# Substitutions in a minibinder against a STAS domain protein

The binder covered a largely helical surface of a STAS domain protein from Enterobacteriaceae, where leucines, alanines and aromatic side chains lay among polar and charged groups. Helix 4 of this 86-residue minibinder supplied much of the contact, supported by helices 1 and 3.

Target sequence: MTPQLTWTREADTLVLAGELDQDVLAPLWDARVEAMNGVTRIDLSQISRVDTGGLALLAHLVNQAKKQGNAVSLSGVNDKVYALAQLYNLPEDVLPRM

Starting binder sequence: ESLEEIFEEAVKYVAKEYGIDEKTLRKIFKEMLEIVEEEVGEEEDRKEIARAVDDAFREYVKQGPSPEVVEFVLLLLVPFYILLLN

The two are predicted to dock like this:
């Protein structure tokens, strides 16, 4: 089974594609400081599946941007990410939407 | 690396990274992980342990902890999974 999470930088946006699950977190986790440098938006429009681990990674990325002095918001929030956030009753500022 | 060491590293990482009291994080994470301990027993398969932890988190949320507590556990899960699965 091939890892299915990729990320690309488009100006101030980090575009994620594929799946956000616990099996594929390590590459982006390891790169999180560099990946979030100067980022003000995380685009999830190309994410097809998310589990608890993936949601947790997103929370860390949002906090990483805050530590680097940037406000970050999520765009392209699909139904699956939204459903998990509602299921867990997470505070609104953990995954801030545009 | 033992599960106890992984637990402690995850707690220390999140405490330092987010300025959260270690005792609070340790108490919360231990409460959540106790849900799964009898289920996994002496399981050595790290992927099976990770699945059990994911299940325990869902059960923990059903107990109605505050949103802040849920966020703290969620933040702990990533360093825990990374250390467990790598």
């Amino acid at each position: 089974m091939t890892p299915q999470l990729t990320w690309t930088r488009e100006a101030d946006t980090l575009v994620l594609a594929g799946e956000l699950d616990q099996d594929v977190l390590a590459p982006l986790w390891d790169a999180r400081v560099e990946a979030m440098n100067g980022v003000t938006r995380i685009d999830l429009s190309q994410i097809s599946r998310v589990d608890t681990g993936g949601l947790a990674l997103l929370a860390h990325l949002v906090n990483q941007a805050k530590k680097q002095g940037n406000a970050v918001s999520l765009s392209g929030v699909n139904d699956k990410v939204y459903a998990l956030a509602q299921l867990y009753n997470l505070p609104e500022d953990v995954l801030p939407r545009m | 690396e033992s599960l106890e060491e992984i637990f402690e590293e995850a707690v220390k990482y999140v405490a330092k990274e987010y300025g959260i009291d270690e005792k609070t994080l340790r108490k919360i994470f231990k409460e959540m992980l106790e849900i799964v301990e009898e289920e996994v027993g002496e399981e050595e398969d790290r992927k099976e342990i990770a699945r059990a932890v994911d299940d325990a988190f869902r059960e923990y949320v059903k107990q109605g902890p505050s949103p802040e507590v849920v966020e703290f556990v969620l933040l702990l899960l990533v360093p825990f999974y990374i250390l467990l699965l790598n």

All structures and outcomes here came from computation, and no affinity was measured. Each design introduced substitutions into the reference, the best binder up to that point, and was compared with it.

## Asp54His, Leu75Thr and Ile82Phe

With these substitutions, the binder was predicted to fall far short of the reference. In helix 3, His54 hydrogen-bonded to target Gln22, whereas aspartate had bonded to Thr52. In helix 4, Thr75 lost target Ala59, and Phe82 traded target Leu25 for Asp30. Lost nonpolar contact may have contributed, but no substitution was isolated.

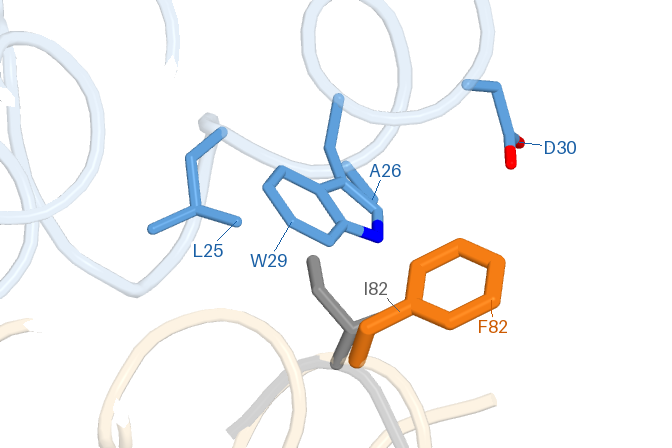
Ile82Phe, with the old side chain gray, the new one orange and target Leu25, Ala26, Trp29 and Asp30 blue. Here and below, any dashes link polar atoms that lie close in one sampled model; the text goes by what most predictions agree on, which may be fewer bonds.

## Glu17Asp

Glu17Asp, in helix 1, seemed not to matter for predicted binding. The shorter acid lost some packing against target Lys67 but kept the salt bridge, suggesting that charge mattered more than length. The reference retained glutamate.

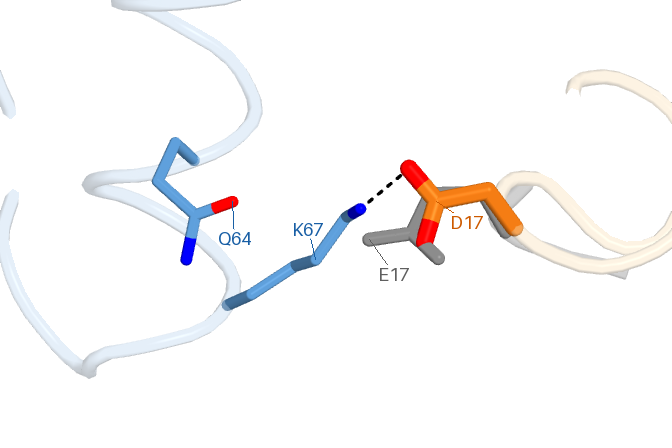
Glu17Asp beside target Gln64 and Lys67.

## Ala50Tyr, Val70Ile and Ile82Phe

If tested, this design would be expected to trail the reference. Tyr50, in helix 3, gained hydrogen bonds to target Asp51 and the Gly53 backbone, while Ile70 kept valine's contact with target Leu90. Phe82 again lost target Leu25, a possible cost that the new bonds did not offset.

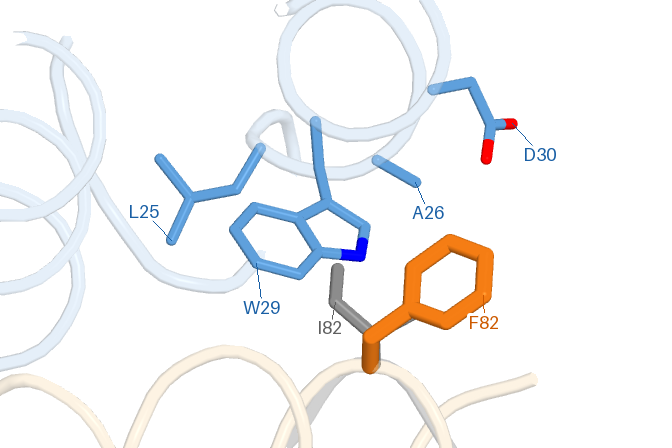
Ile82Phe near target Leu25, Ala26, Trp29 and Asp30.

## Val78Leu

The Val78Leu change helped predicted binding, and this design became the reference. Like valine, the leucine in helix 4 lay against target Trp29, Ala56, Leu57 and His60. The partners were unchanged, so the longer side chain may simply have filled this mostly hydrophobic site better.

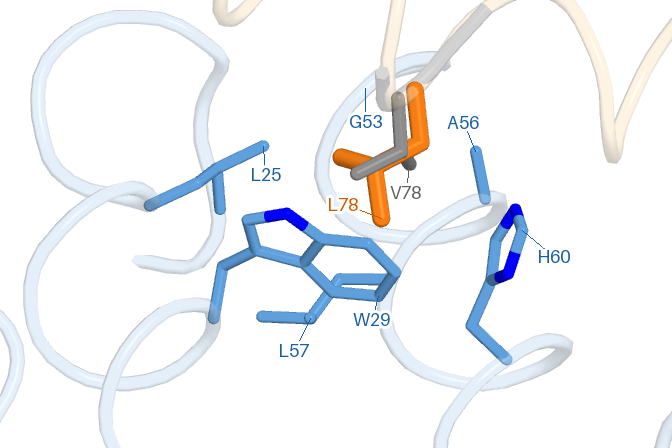
Val78Leu among target Trp29, Ala56, Leu57 and His60.

## Tyr13Phe, Ala52Val and Pro79Val

With these substitutions, the binder underperformed the reference in the prediction. Phe13, in helix 1, still met target Trp29 but lacked the hydroxyl that had bonded to Arg32. Binder position 52 made no consistent contact with either side chain, and Val79 reached target Trp29. The lost hydrogen bond was only one possible cause.

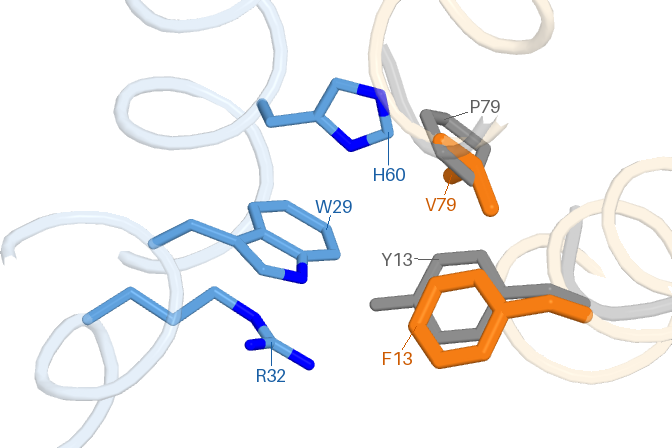
Tyr13Phe and Pro79Val near target Trp29, Arg32 and His60.

## Tyr18Leu, Val70Arg and Ile82Trp

This combination seemed to hurt predicted binding severely, and the binder could not be placed reliably. It removed the Tyr18 hydrogen bond to target His60, put a charge where Val70 had met target Tyr88, and added bulk where Ile82 had met target Leu25, Ala26 and Trp29. Any of these could have been disruptive.

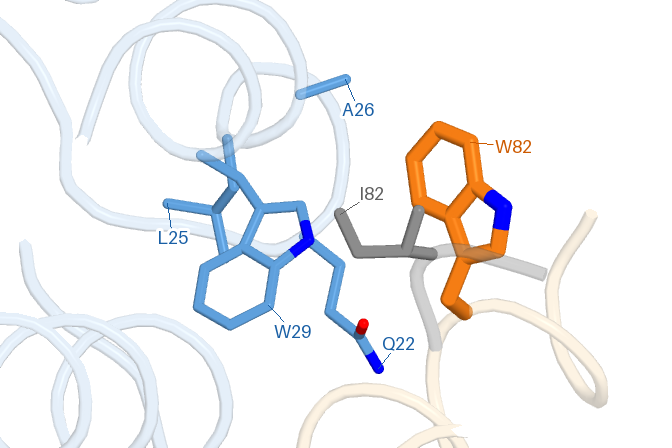
Ile82Trp near target Gln22, Leu25, Ala26 and Trp29.

## Phe57Ser, Leu75Ile and Tyr81Phe

In a test, this design would be expected to come out behind the reference. In helix 3, Ser57 replaced aromatic packing against target Thr52 and Tyr88 with a hydrogen bond to Tyr88. Ile75 lost target Ala59, while Phe81 kept target Gly53 and added Gln22. Binder Asp54 also lay close to target Asp51, a potentially repulsive pairing.

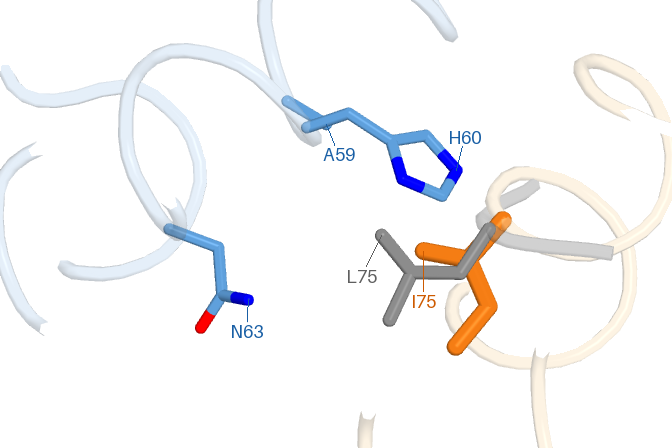
Leu75Ile beside target Ala59, His60 and Asn63.

## Leu75Trp

The Leu75Trp change hurt predicted binding. Tryptophan kept the packing and backbone hydrogen bond with target His60 but lost Ala59. Nearby, binder Leu78 lost target Ala56, and target Leu25 met Leu78 instead of Ile82, suggesting that the large ring disturbed the seating of helix 4.

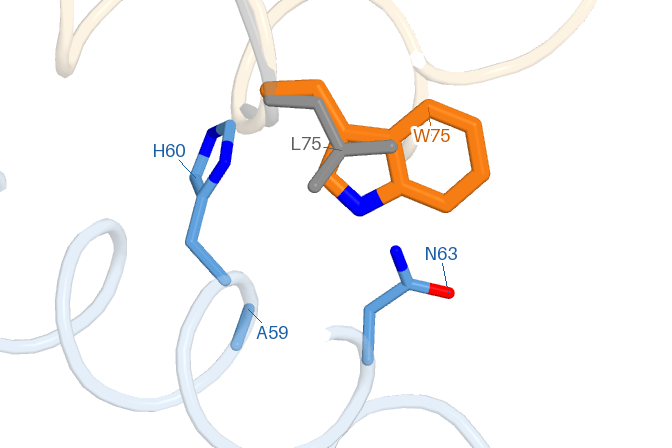
Leu75Trp beside target Ala59, His60 and Asn63.

## Phe57Val

With Phe57Val in place, the binder was predicted to perform far below the reference. Valine touched target Tyr88 but no longer reached Thr52, so the ring's ability to span both probably mattered. The contacts did not explain why the earlier design containing Ser57 had suffered less.

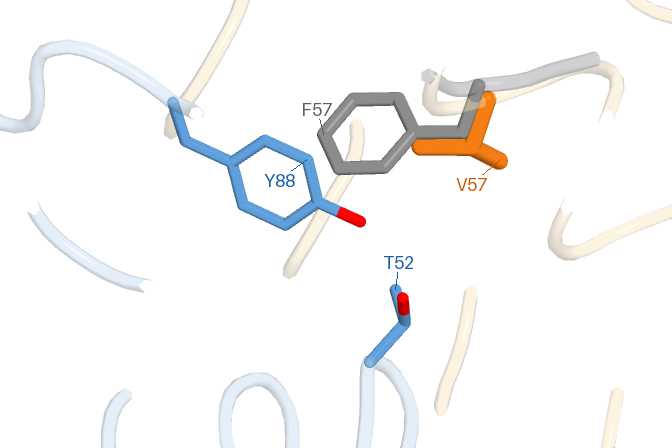
Phe57Val beside target Thr52 and Tyr88.

## Leu74Trp

Leu74Trp seemed to hurt modelled binding greatly. Leucine, in helix 4, had rested against target Ala56 and Leu90, and tryptophan extended to Thr52, Leu55 and Tyr88 as well. However, binder Phe57 lost target Thr52, and binder Leu75 lost Ala59. The wider reach apparently came at the expense of neighboring side chains.

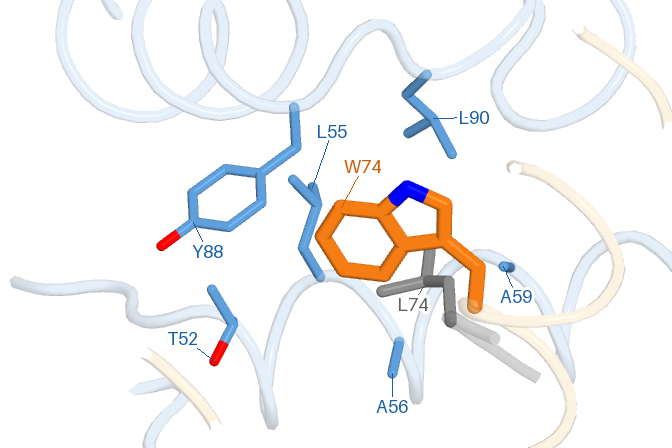
Leu74Trp among target Thr52, Leu55, Ala56, Tyr88 and Leu90.

## Lys47Arg, Asp54Asn and Glu71Thr

If tested, this design would be expected to come out ahead, and it became the reference with all three substitutions. Arg47, like lysine, only grazed target Asp23. Asn54 kept the hydrogen bond to target Thr52, Thr71 kept the contact with target Val94, and binder Leu75 lost Ala59. These contacts did not explain the gain. Removing negative charge near target Asp51 or beside nonpolar Val94 may have helped, but neither effect was isolated.

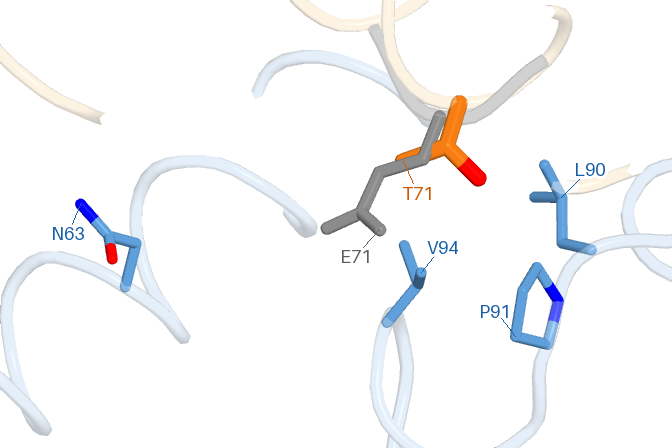
Glu71Thr near target Asn63, Leu90, Pro91 and Val94.

## Pro79Val

The Pro79Val change hurt predicted binding. Proline had only brushed target His60, whereas valine made contact with Trp29. The contacts left the decline unexplained, although proline may have shaped helix 4 favorably. This result also meant that the earlier decline with Tyr13Phe could not be assigned to the missing hydroxyl.

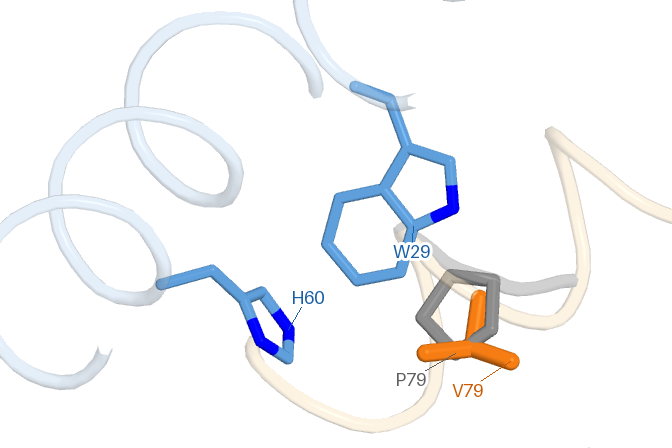
Pro79Val near target Trp29 and His60.

## Tyr18Arg, Ala50Pro and Leu74Ala

With these substitutions, the binder fell far below the reference in the prediction, and its placement was uncertain. Tyr18 had hydrogen-bonded to target His60 and Asn63, and alanine probably left a gap where Leu74 had met target Ala56 and Leu90. Ala50 had scarcely met the target, but proline there could have distorted helix 3.

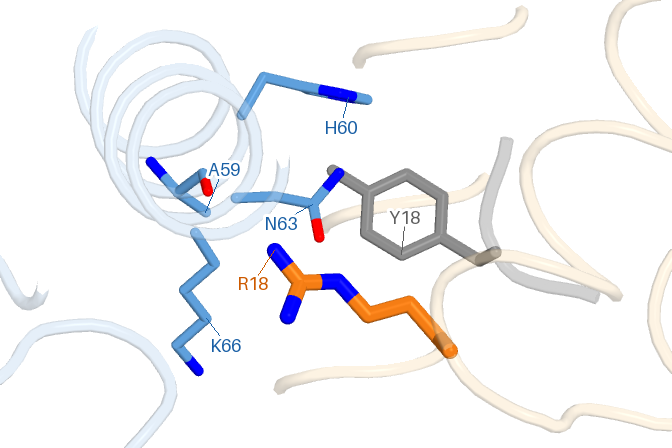
Tyr18Arg, overlaid on the earlier design's pose, near target Ala59, His60, Asn63 and Lys66.

## Leu74Phe, Leu75Gly and Leu85Ile

This set appeared to weaken predicted binding sharply. Phe74 added target Leu55 and Ala59, but binder Phe57 lost target Thr52, as it had with Trp74. Gly75 kept only the backbone hydrogen bond to target His60, and Ile85 lost leucine's contact with target Gln22. Crowding, lost packing and glycine's tendency to destabilize helices could all have contributed.

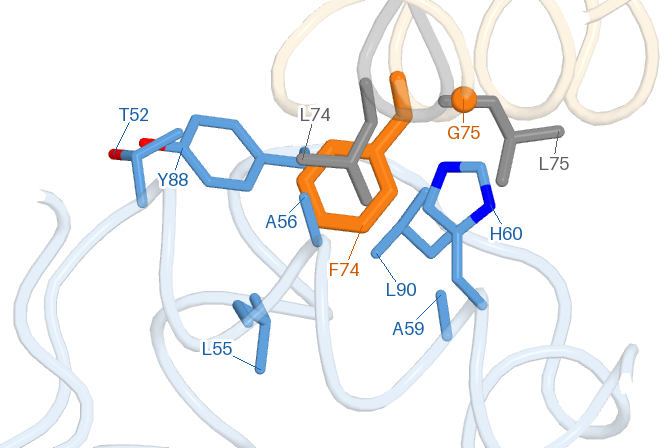
Leu74Phe and Leu75Gly near target Thr52, Leu55, Ala56, Ala59, His60 and Leu90.

## Glu17Asn

If tested, Glu17Asn would be expected to finish far behind the reference. The neutral amide lost the salt bridge to target Lys67 and made only marginal contact with Asn63. Because similarly sized aspartate had been tolerated in the starting binder, the missing charge was the likely cause.

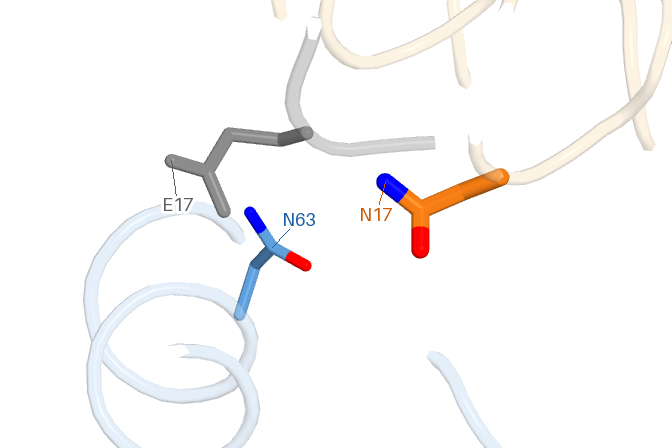
Glu17Asn, with the old binder overlaid on the new pose, near target Asn63.

## Tyr18Gln, Leu74Phe and Leu77Phe

These changes greatly hurt predicted binding and left no dependable model of the complex. Gln18 lacked the ring that had lain against target His60 and Asn63. Phenylalanines added bulk at binder position 74, facing target Ala56 and Leu90, and at position 77, previously just within reach of target Thr52. Their separate effects were unresolved.

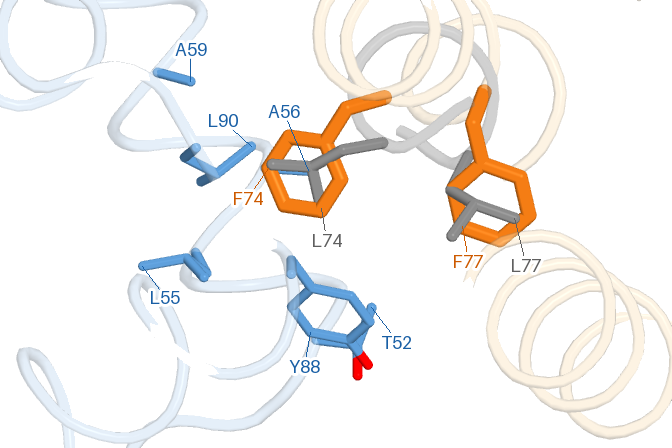
Leu74Phe and Leu77Phe near target Thr52, Leu55, Ala56, Tyr88 and Leu90.

## Leu74Arg

With Leu74Arg in place, the binder was predicted to underperform the reference by a wide margin. Arginine kept target Ala56 and Leu90 and reached Tyr88, but binder Phe57, Pro67 and Thr71 lost target Thr52, Pro91 and Val94, respectively. A long, charged side chain probably fitted this nonpolar site poorly.

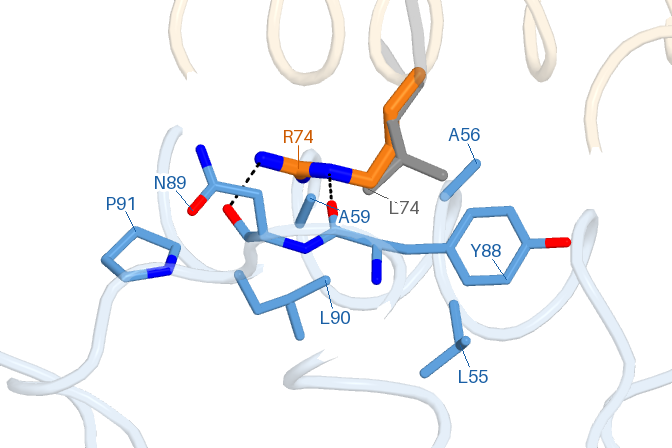
Leu74Arg among target Leu55, Ala56, Tyr88, Leu90 and Pro91.

## The best design and what the target favored

The best design carried Val78Leu together with Lys47Arg, Asp54Asn and Glu71Thr. It was predicted to bind far better than the starting binder, and its interface was modelled with confidence.

Final binder sequence: ESLEEIFEEAVKYVAKEYGIDEKTLRKIFKEMLEIVEEEVGEEEDRREIARAVNDAFREYVKQGPSPEVVTFVLLLLLPFYILLLN

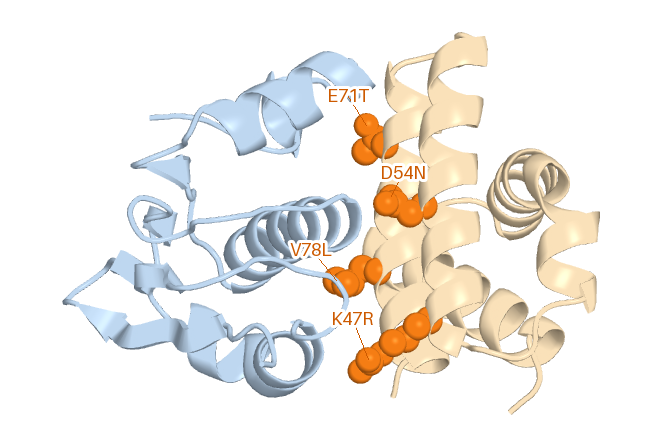
The final complex, with the target pale blue, the binder pale orange and side chains that differ from the start as orange spheres.

The predictions favored a hydrophobic helix 4 built from medium-sized side chains. Leucine suited binder position 74 against target Ala56 and Leu90, position 75 against His60, and position 78 against Trp29, Ala56, Leu57 and His60. Around this core, they favored Phe57 spanning target Thr52 and Tyr88, an acid at position 17 for target Lys67, and proline over valine at position 79.

Support for other binder positions came only from combined substitutions. It pointed to Tyr18 for target His60 and Asn63, Tyr13 for Trp29 and Arg32, Ile82 for Leu25, Ala26 and Trp29, and the grouping of Arg47, Asn54 and Thr71.

The predictions argued against bulk or positive charge at binder position 74, tryptophan at 75, a small side chain at 57 and loss of the charge at 17. Added contacts did not by themselves improve predicted binding, especially when neighboring residues lost theirs.